The starting design is an antibody Fv modelled against a PadR family transcriptional regulator from Hungatella. It sits across the target's strands and adjoining loops.

Target: MKYNKELLKGTTPMLVLTLLSTKDMYGYEIIKKMEEISNYSLSVKQGSLYPILHNLEEDGCLVAYWEETNSDRKKKFYHITDLGLKKLDYLINEWNHYSESIYSVINRKKIYD

Starting design: VH: QVQLQESGAELVRPGASVKLSCKASGYTYTGSSSNWVKQRPGQGLEWIGNIKIDDGKTNYNQKFKDKATLTVDKSSNTAYIQLSSPTSEDSAVYYCTRKQGAGTYWGQGTTLTVSA VL: DIQLTQSPALMSASPGEKVTMTCSASSSVSDVYWYQQKPRSSPKPWIYLAKLLTSGVPARFSGSGSGTSYSLTISSMEAEDAATYYCQQLYSYPYTFGGGTKLELK

Backbone model:
């Protein structure tokens, strides 16, 4: 199933922070992991991801660092900060509340009770 | 959080190969590596090398490439260092460490004594 | 190999004094890591990514620096801070350590 791109765009910061809460990753690794976990139903282009990473870094939610890998090439990894974890918690809570509100309308839950 | 349990102290004669172990427990993730660090009595820390837990690929400090052999048993989450042809210069505490992203975790250390 | 030079090798401080020690890299690194080691104990992660405190480290500690020059600062020395502090770079292999700064209570 392919999702509306505006829905994906609005949730991508939350998904990125979620992935980075499990381990530090470099940009391409974030893309691959998001695809794998979603059974390839979510796809984020590099051109869309890197501006989001940059904004999260400027906001203090991520710290970037360079490190040599097994391939002997240095990669730019992202580490979620305590501030980033707080933002993630906020975004998840907002999403849960929002999605419950949406479901109440879609399911026509007890309008007249 | 990961906890590292190293094997017990060893007393060996010169030339008798020795293998030290480091078992990890707790949360470990893809891309983590086991590192080994040497500290001689009253001296500083030397990085020996590392091994990636997932695929067994190794990186050695050139100083130790002919002394140390790093291996891993992925199923038991245990890393090993084998020291070939030990001499008195190899008497030290050997620490295993785990690197997971920016985080590092340290074992309690294993004392190796190479007797005359 | 990237050499890390720690300065001073030995220093003393009285309770309440501000303490600053340095770690200088022979070429630019992304960050350094700091470890505290007391006698007969393993090194403990103390500061990572140059400036982030490991959980449980007192707020009087801070780290700073970039490129080739890094420092660890204790805003107000306490007796329990007497230890040897090591820096390490995890930027490129081999992952070298500095020679250490021994901090004593005066």

Binder residues are labelled heavy or light and numbered sequentially along each chain. In CDR-H3, heavy Ala102 hydrogen-bonds through its backbone to target Asp24 and Tyr65, while heavy Lys99 pairs with target Glu67. CDR-H1 meets target Lys23, CDR-H2 meets target Asn70, and the light chain covers target Tyr65, Trp66, Glu68, Lys74 and His79. All structures and outcomes here come from computation, not from an assay.

## Variant 1

With heavy Ala102His, light Leu52Lys and light Ser92Arg, predicted binding is greatly weakened relative to the parent, the best design so far. No reliable pose emerges. Histidine may crowd target Tyr65, where alanine fits closely, but the two added positive charges could also matter.

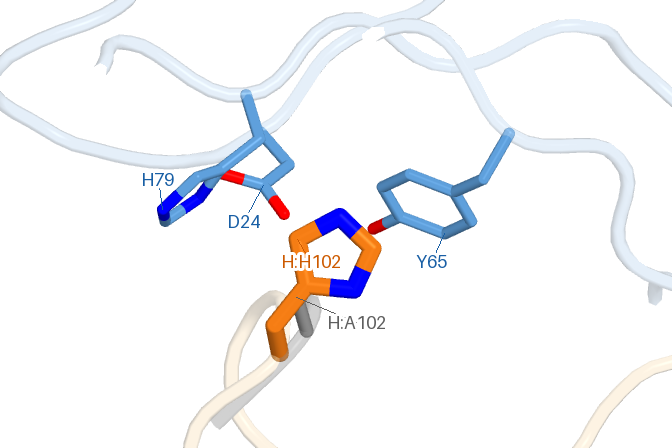
Heavy Ala102His overlaid on the parent's pose, with the old side chain gray, the new one orange, and target Asp24, Tyr65 and His79 blue. Throughout, dashed lines are the polar contacts of just the one model drawn; the text counts only contacts that most of the models share.

## Variant 2

Heavy Lys52Tyr with light Tyr93Glu is predicted to enhance affinity. In CDR-H2, the broad ring extends lysine's packing on target Asn70 to Thr69. In CDR-L3, glutamate trades contacts with target Glu68 for a hydrogen bond to the backbone of target Asn70. Either could help, and both carry forward.

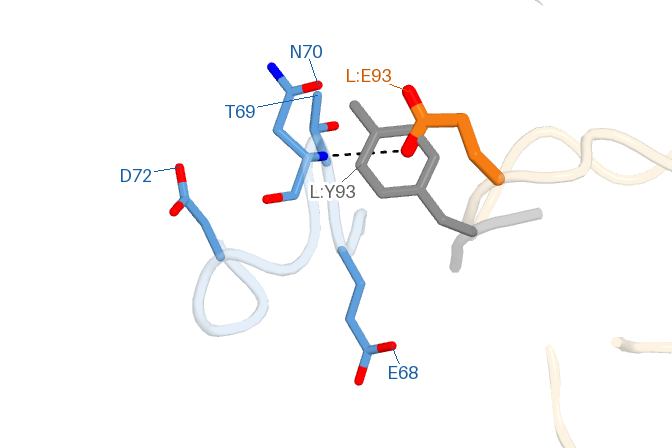
Light Tyr93Glu beside target Glu68, Thr69, Asn70 and Asp72.

## Variant 3

Heavy Tyr27Arg, Tyr29Asp and Lys99Tyr with light Tyr48His are classed by prediction as strongly affinity-reducing. The Fv cannot be placed confidently. Tyrosine cannot replace lysine's salt bridge to target Glu67, and packing on target Lys23 and His79 may suffer too.

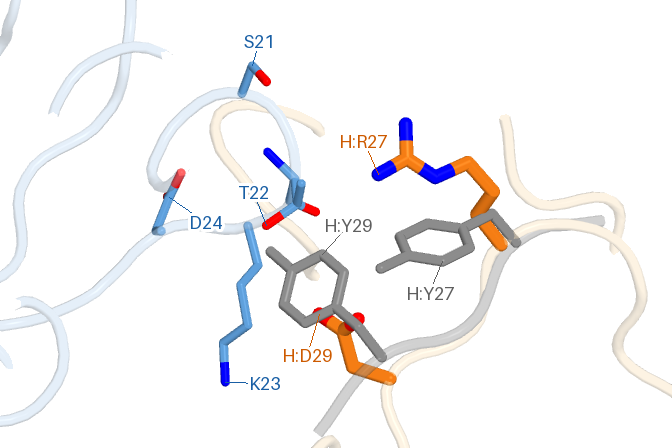
Heavy Tyr29Asp and Tyr27Arg overlaid on the parent's pose, near target Thr22 and Lys23.

## Variant 4

After heavy Thr30Asp, Gly103Ile and Thr104Val, predicted binding is stronger. Isoleucine gives CDR-H3 packing on target His79 that glycine lacks, a plausible source of the gain. Aspartate loses threonine's backbone hydrogen bond to target Lys23, and heavy position 104 still makes no steady contact. Elsewhere, heavy Asp55, heavy Lys57 and light Tyr48 gain polar contacts with target Asn70, Asp72 and His79 respectively, while light Tyr91 releases target Glu67 and Glu68. All three changes are kept.

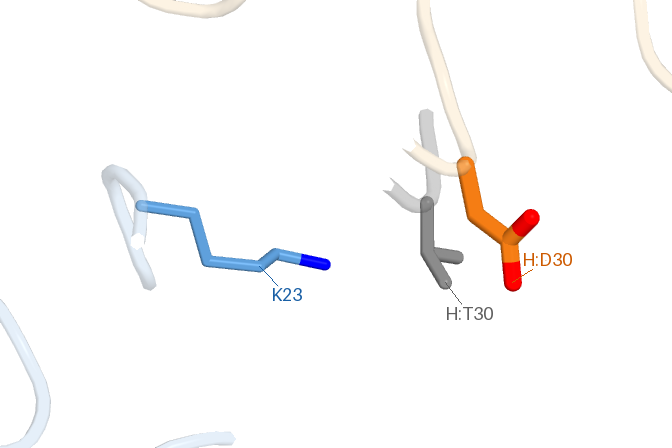
Heavy Thr30Asp beside target Lys23.

## Variant 5

The computed effect of light Ser30Asp and Glu93Tyr on binding is detrimental. In CDR-L1, aspartate adds a hydrogen bond to the backbone of target Trp66. Tyrosine packs against target Glu68, where the parent's glutamate now sits near a like charge. Both look helpful, and although light Lys51 loses target Val63, the contacts do not clearly explain the decline.

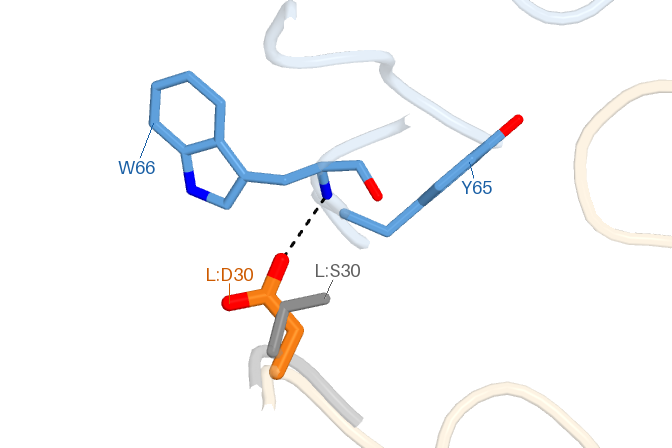
Light Ser30Asp beside target Tyr65 and Trp66.

## Variant 6

Heavy Asp30Thr with light Ser30Asp, Asp31Asn and Glu93Asp is a predicted improvement on the parent. Light Asp30 keeps serine's packing on target Trp66, bonds to its backbone and reaches target Tyr65. Heavy Thr30 and light Asn31 remain marginal contacts, and light Asp93 stays near the like charge of target Glu68. Heavy Tyr52 gains a hydrogen bond to that glutamate's backbone, and heavy Asp55 and Lys57 settle against target Asn70. Since variant 5 shares light Ser30Asp, the accompanying changes appear to matter. All four carry forward.

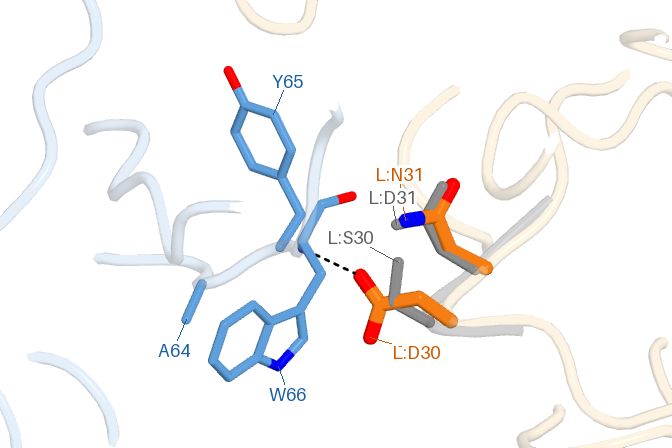
Light Ser30Asp and Asp31Asn near target Ala64, Tyr65 and Trp66.

## Variant 7

With heavy Gly101Pro and light Leu52Val, modelled binding is sharply weakened, and the pose is uncertain. Proline may restrict CDR-H3 beside target Asp24 and Tyr65, while the shorter valine may lose leucine's reach from CDR-L2 to target Val63 and Thr81.

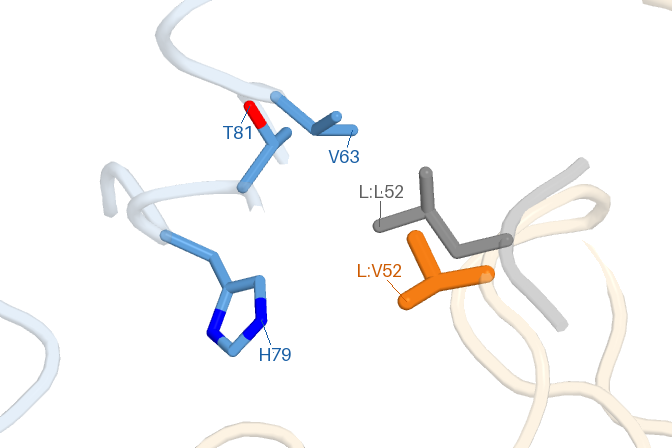
Light Leu52Val near target Val63, His79 and Thr81.

## Variant 8

Heavy Tyr29Phe and Ala102Asn with light Leu49Ile are predicted to reduce affinity greatly. No dependable pose results. Both the alanine and the leucine rest against target Tyr65 and His79 in the parent, so extra bulk or altered branching may fit poorly there.

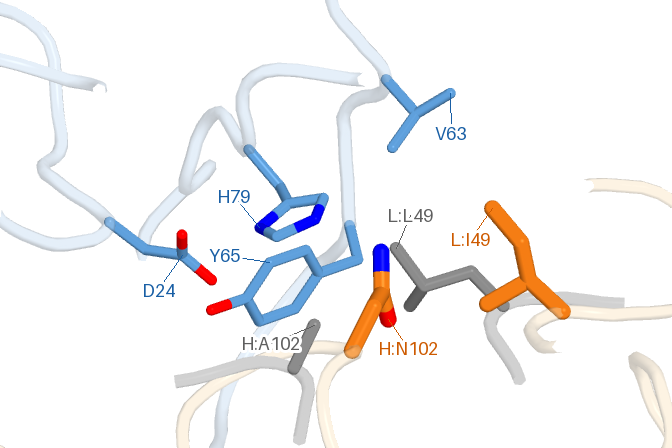
Heavy Ala102Asn and light Leu49Ile with target Asp24, Val63, Tyr65 and His79.

## Variant 9

Prediction classes heavy Ala102Pro with Ile103Val as strongly affinity-reducing, leaving the complex unresolved. Proline lacks an amide hydrogen and constrains the loop, which may disrupt the backbone bonds to target Asp24 and Tyr65. Valine also offers target His79 less surface.

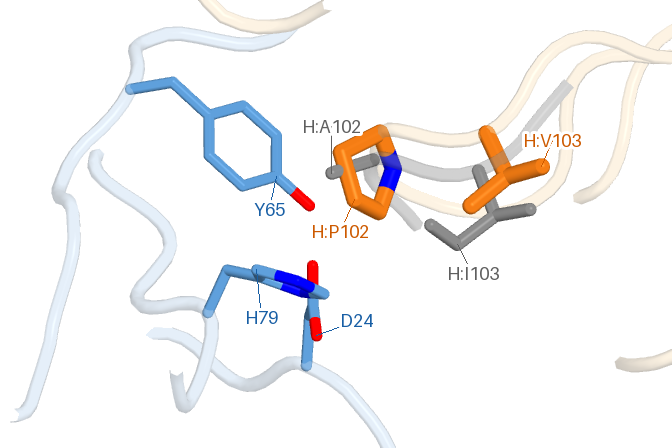
Heavy Ala102Pro and Ile103Val near target Asp24, Tyr65 and His79.

## Variant 10

After heavy Tyr29Ser, Thr30Asn and Tyr52Leu with light Ser92Asn, predicted binding is about the same. The CDR-H1 pair leaves target Lys23, and leucine only grazes target Asn70, giving up tyrosine's packing and hydrogen bond. Light Asn92 turns a faint contact with target Lys74 into a hydrogen bond. Either that compensates or the lost contacts matter little. The parent stays.

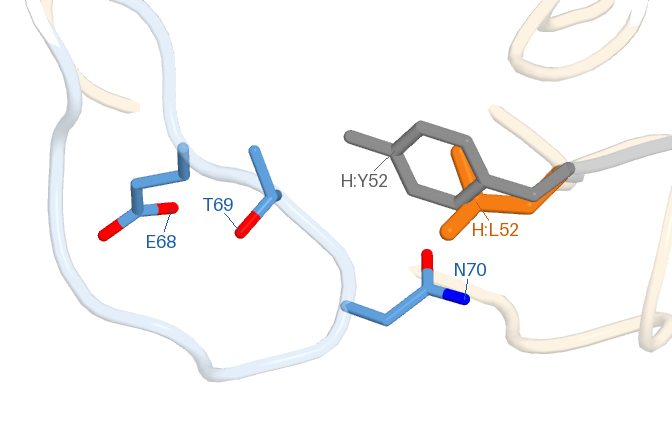
Heavy Tyr52Leu beside target Glu68, Thr69 and Asn70.

## Variant 11

The expected effect of heavy Tyr29Phe with light Leu49Tyr and Ser92Asn is severely detrimental, with no trustworthy pose. Variant 10 tolerates light Asn92 and a more drastic change at heavy 29. Suspicion therefore falls on light Tyr49, perhaps too large for leucine's place against target Val63, Tyr65 and His79.

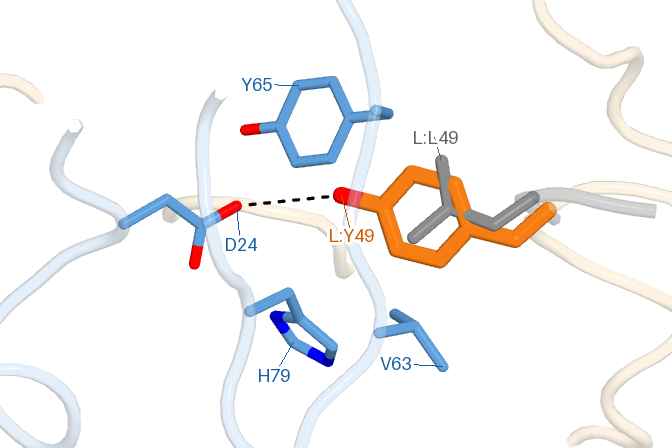
Light Leu49Tyr among target Asp24, Val63, Tyr65 and His79.

## Variant 12

Heavy Tyr29Arg, Lys57Gln and Lys99Arg give a large predicted regression from the parent. Heavy Arg29 still lies against target Lys23, but the lysines' salt bridges to target Asp72 and Glu67 both vanish, and neighbouring CDR-H2 contacts loosen. Arginine preserves the charge at heavy 99, but apparently not the geometry for pairing.

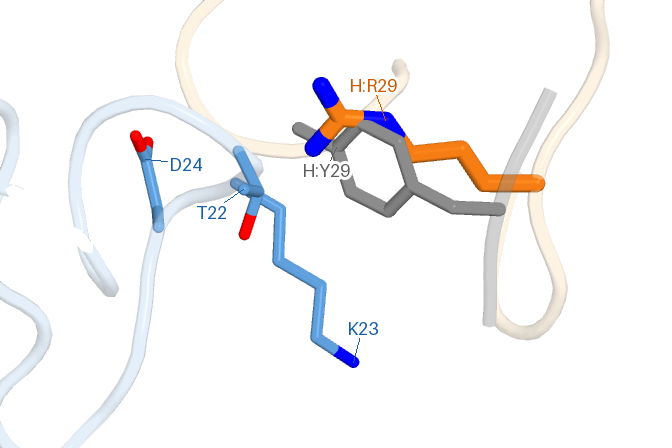
Heavy Tyr29Arg beside target Thr22, Lys23 and Asp24.

## Variant 13

With heavy Tyr52Phe, Lys57Ser and Ile103Pro plus light Tyr95Val, computed binding is greatly weakened. Phenylalanine and proline retain packing, but both tyrosines' hydrogen bonds to target Glu68 disappear, as does the salt bridge to target Asp72. Light Tyr91 also leaves target Trp66. These losses seem to outweigh a new bond from heavy Asp54 to target Asn70.

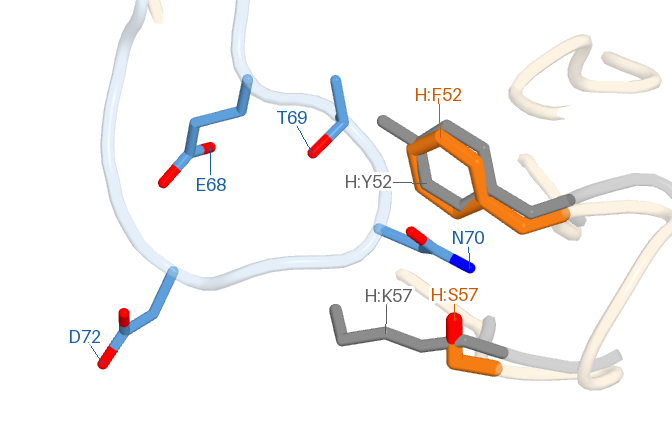
Heavy Tyr52Phe and Lys57Ser with target Glu68, Thr69, Asn70 and Asp72.

## Variant 14

Heavy Asn59His with light Tyr91Glu is predicted to reduce affinity. Glutamate forms a salt bridge with target Lys74 but sacrifices the ring's packing on target Trp66 and Lys74. Histidine loses a faint contact with target Asp72, and CDR-H2 packing on target Thr69 and Asn70 recedes. A new charge pair may not repay so much lost surface.

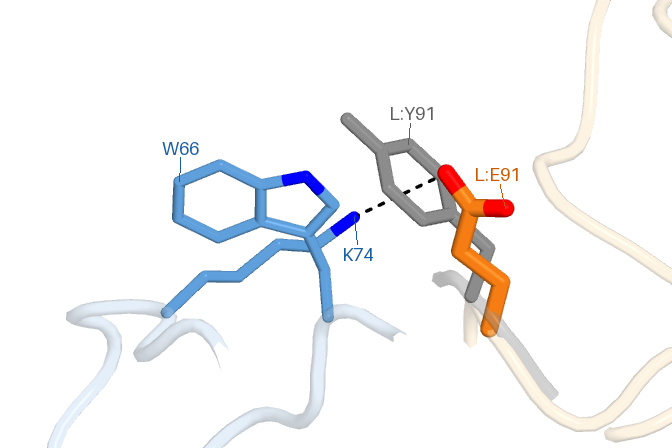
Light Tyr91Glu beside target Trp66 and Lys74.

## Variant 15

Heavy Gly101Tyr with light Tyr48Pro, Tyr91Phe and Tyr95Ile is classed by prediction as strongly affinity-reducing. No convincing pose is found. The changes add bulk to CDR-H3 and remove tyrosines that hydrogen-bond to target His79 and Glu68, and proline may distort the light framework. These possibilities cannot be separated.

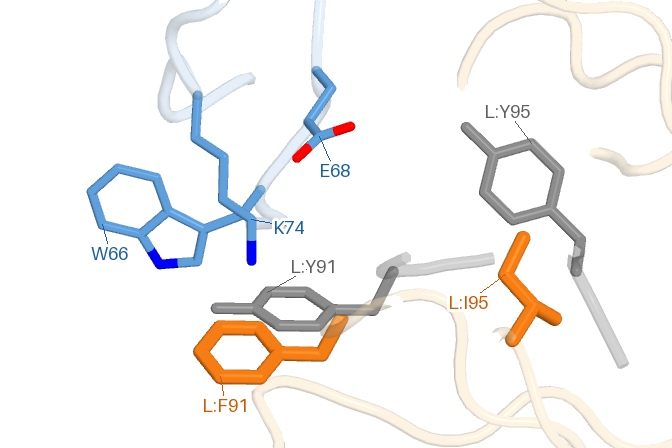
Light Tyr91Phe and Tyr95Ile near target Trp66, Glu68 and Lys74.

## Variant 16

After heavy Asp55Asn and Ile103Gly with light Asn31Asp, predicted binding is much weaker and the placement unreliable. Glycine removes the side chain resting on target His79, asparagine may alter the bond to target Asn70, and light Asp31 puts another acid beside light Asp30. Both restored residues occur in the starting design, so context probably matters.

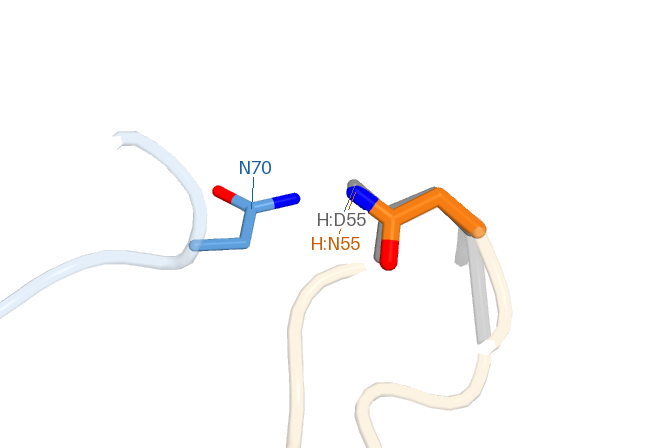
Heavy Asp55Asn overlaid on the parent's pose, beside target Asn70.

## Variant 17

The modelled effect of light Asp30Glu, Tyr48Val, Tyr91Val and Tyr95Met is highly detrimental. The longer glutamate still touches target Trp66 but loses the bond to its backbone. The tyrosines' replacements lose target His79 and Glu68 and only brush target Lys74, probably lacking the necessary reach and polarity. Heavy Tyr52 disengages too.

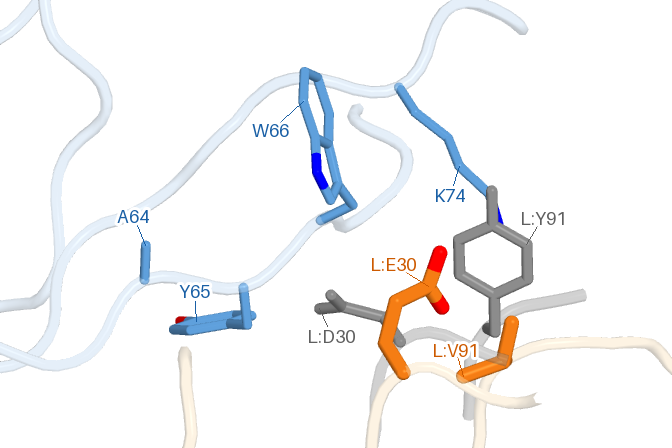
Light Asp30Glu and Tyr91Val with target Tyr65, Trp66 and Lys74.

## Variant 18

Heavy Tyr52Leu with light Tyr95Ser gives essentially no predicted difference from the parent, which is retained. Both hydrogen bonds to target Glu68 go, along with much of CDR-H2's contact with target Asn70. These contacts appear dispensable, suggesting that variant 13 suffers mainly from its other changes.

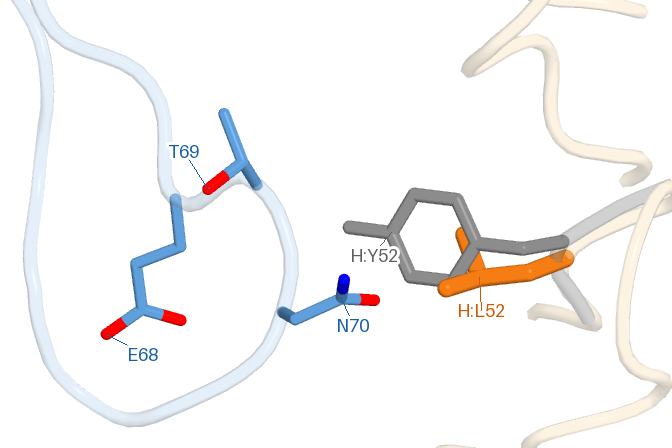
Heavy Tyr52Leu near target Glu68, Thr69 and Asn70.

## What the predictions favor

Variant 6 is the overall best, predicted to bind far better than the start. It carries heavy Lys52Tyr, Gly103Ile and Thr104Val with light Ser30Asp, Asp31Asn and Tyr93Asp.

Final design: VH: QVQLQESGAELVRPGASVKLSCKASGYTYTGSSSNWVKQRPGQGLEWIGNIYIDDGKTNYNQKFKDKATLTVDKSSNTAYIQLSSPTSEDSAVYYCTRKQGAIVYWGQGTTLTVSA VL: DIQLTQSPALMSASPGEKVTMTCSASSSVDNVYWYQQKPRSSPKPWIYLAKLLTSGVPARFSGSGSGTSYSLTISSMEAEDAATYYCQQLYSDPYTFGGGTKLELK

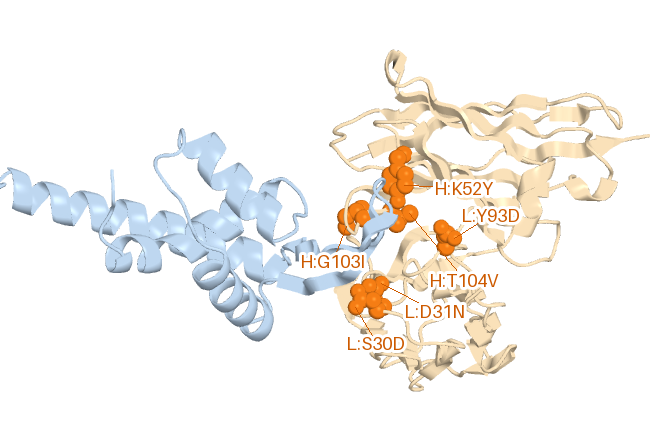
The final complex, with the target pale blue, the binder pale orange and side chains that differ from the start as orange spheres.

Every variant combines changes, so individual preferences are inferences. Around target Val63, Tyr65 and His79, the predictions favor small residues at heavy 101 and 102, surrounded by aliphatic heavy Ile103, light Leu49 and light Leu52 and aromatic light Tyr48. At target Trp66, they favor the ring of light Tyr91 and a short hydrogen-bond acceptor, light Asp30, beside neutral light Asn31. Lysines at heavy 57 and 99 complement target Asp72 and Glu67.

Heavy 29 and 52 and light 95 can accept some smaller side chains at little predicted cost. The changes to avoid are bulk or proline at heavy 101 and 102, reshaping the residues around target His79, and giving up the lysine salt bridges or the packing of light Tyr91.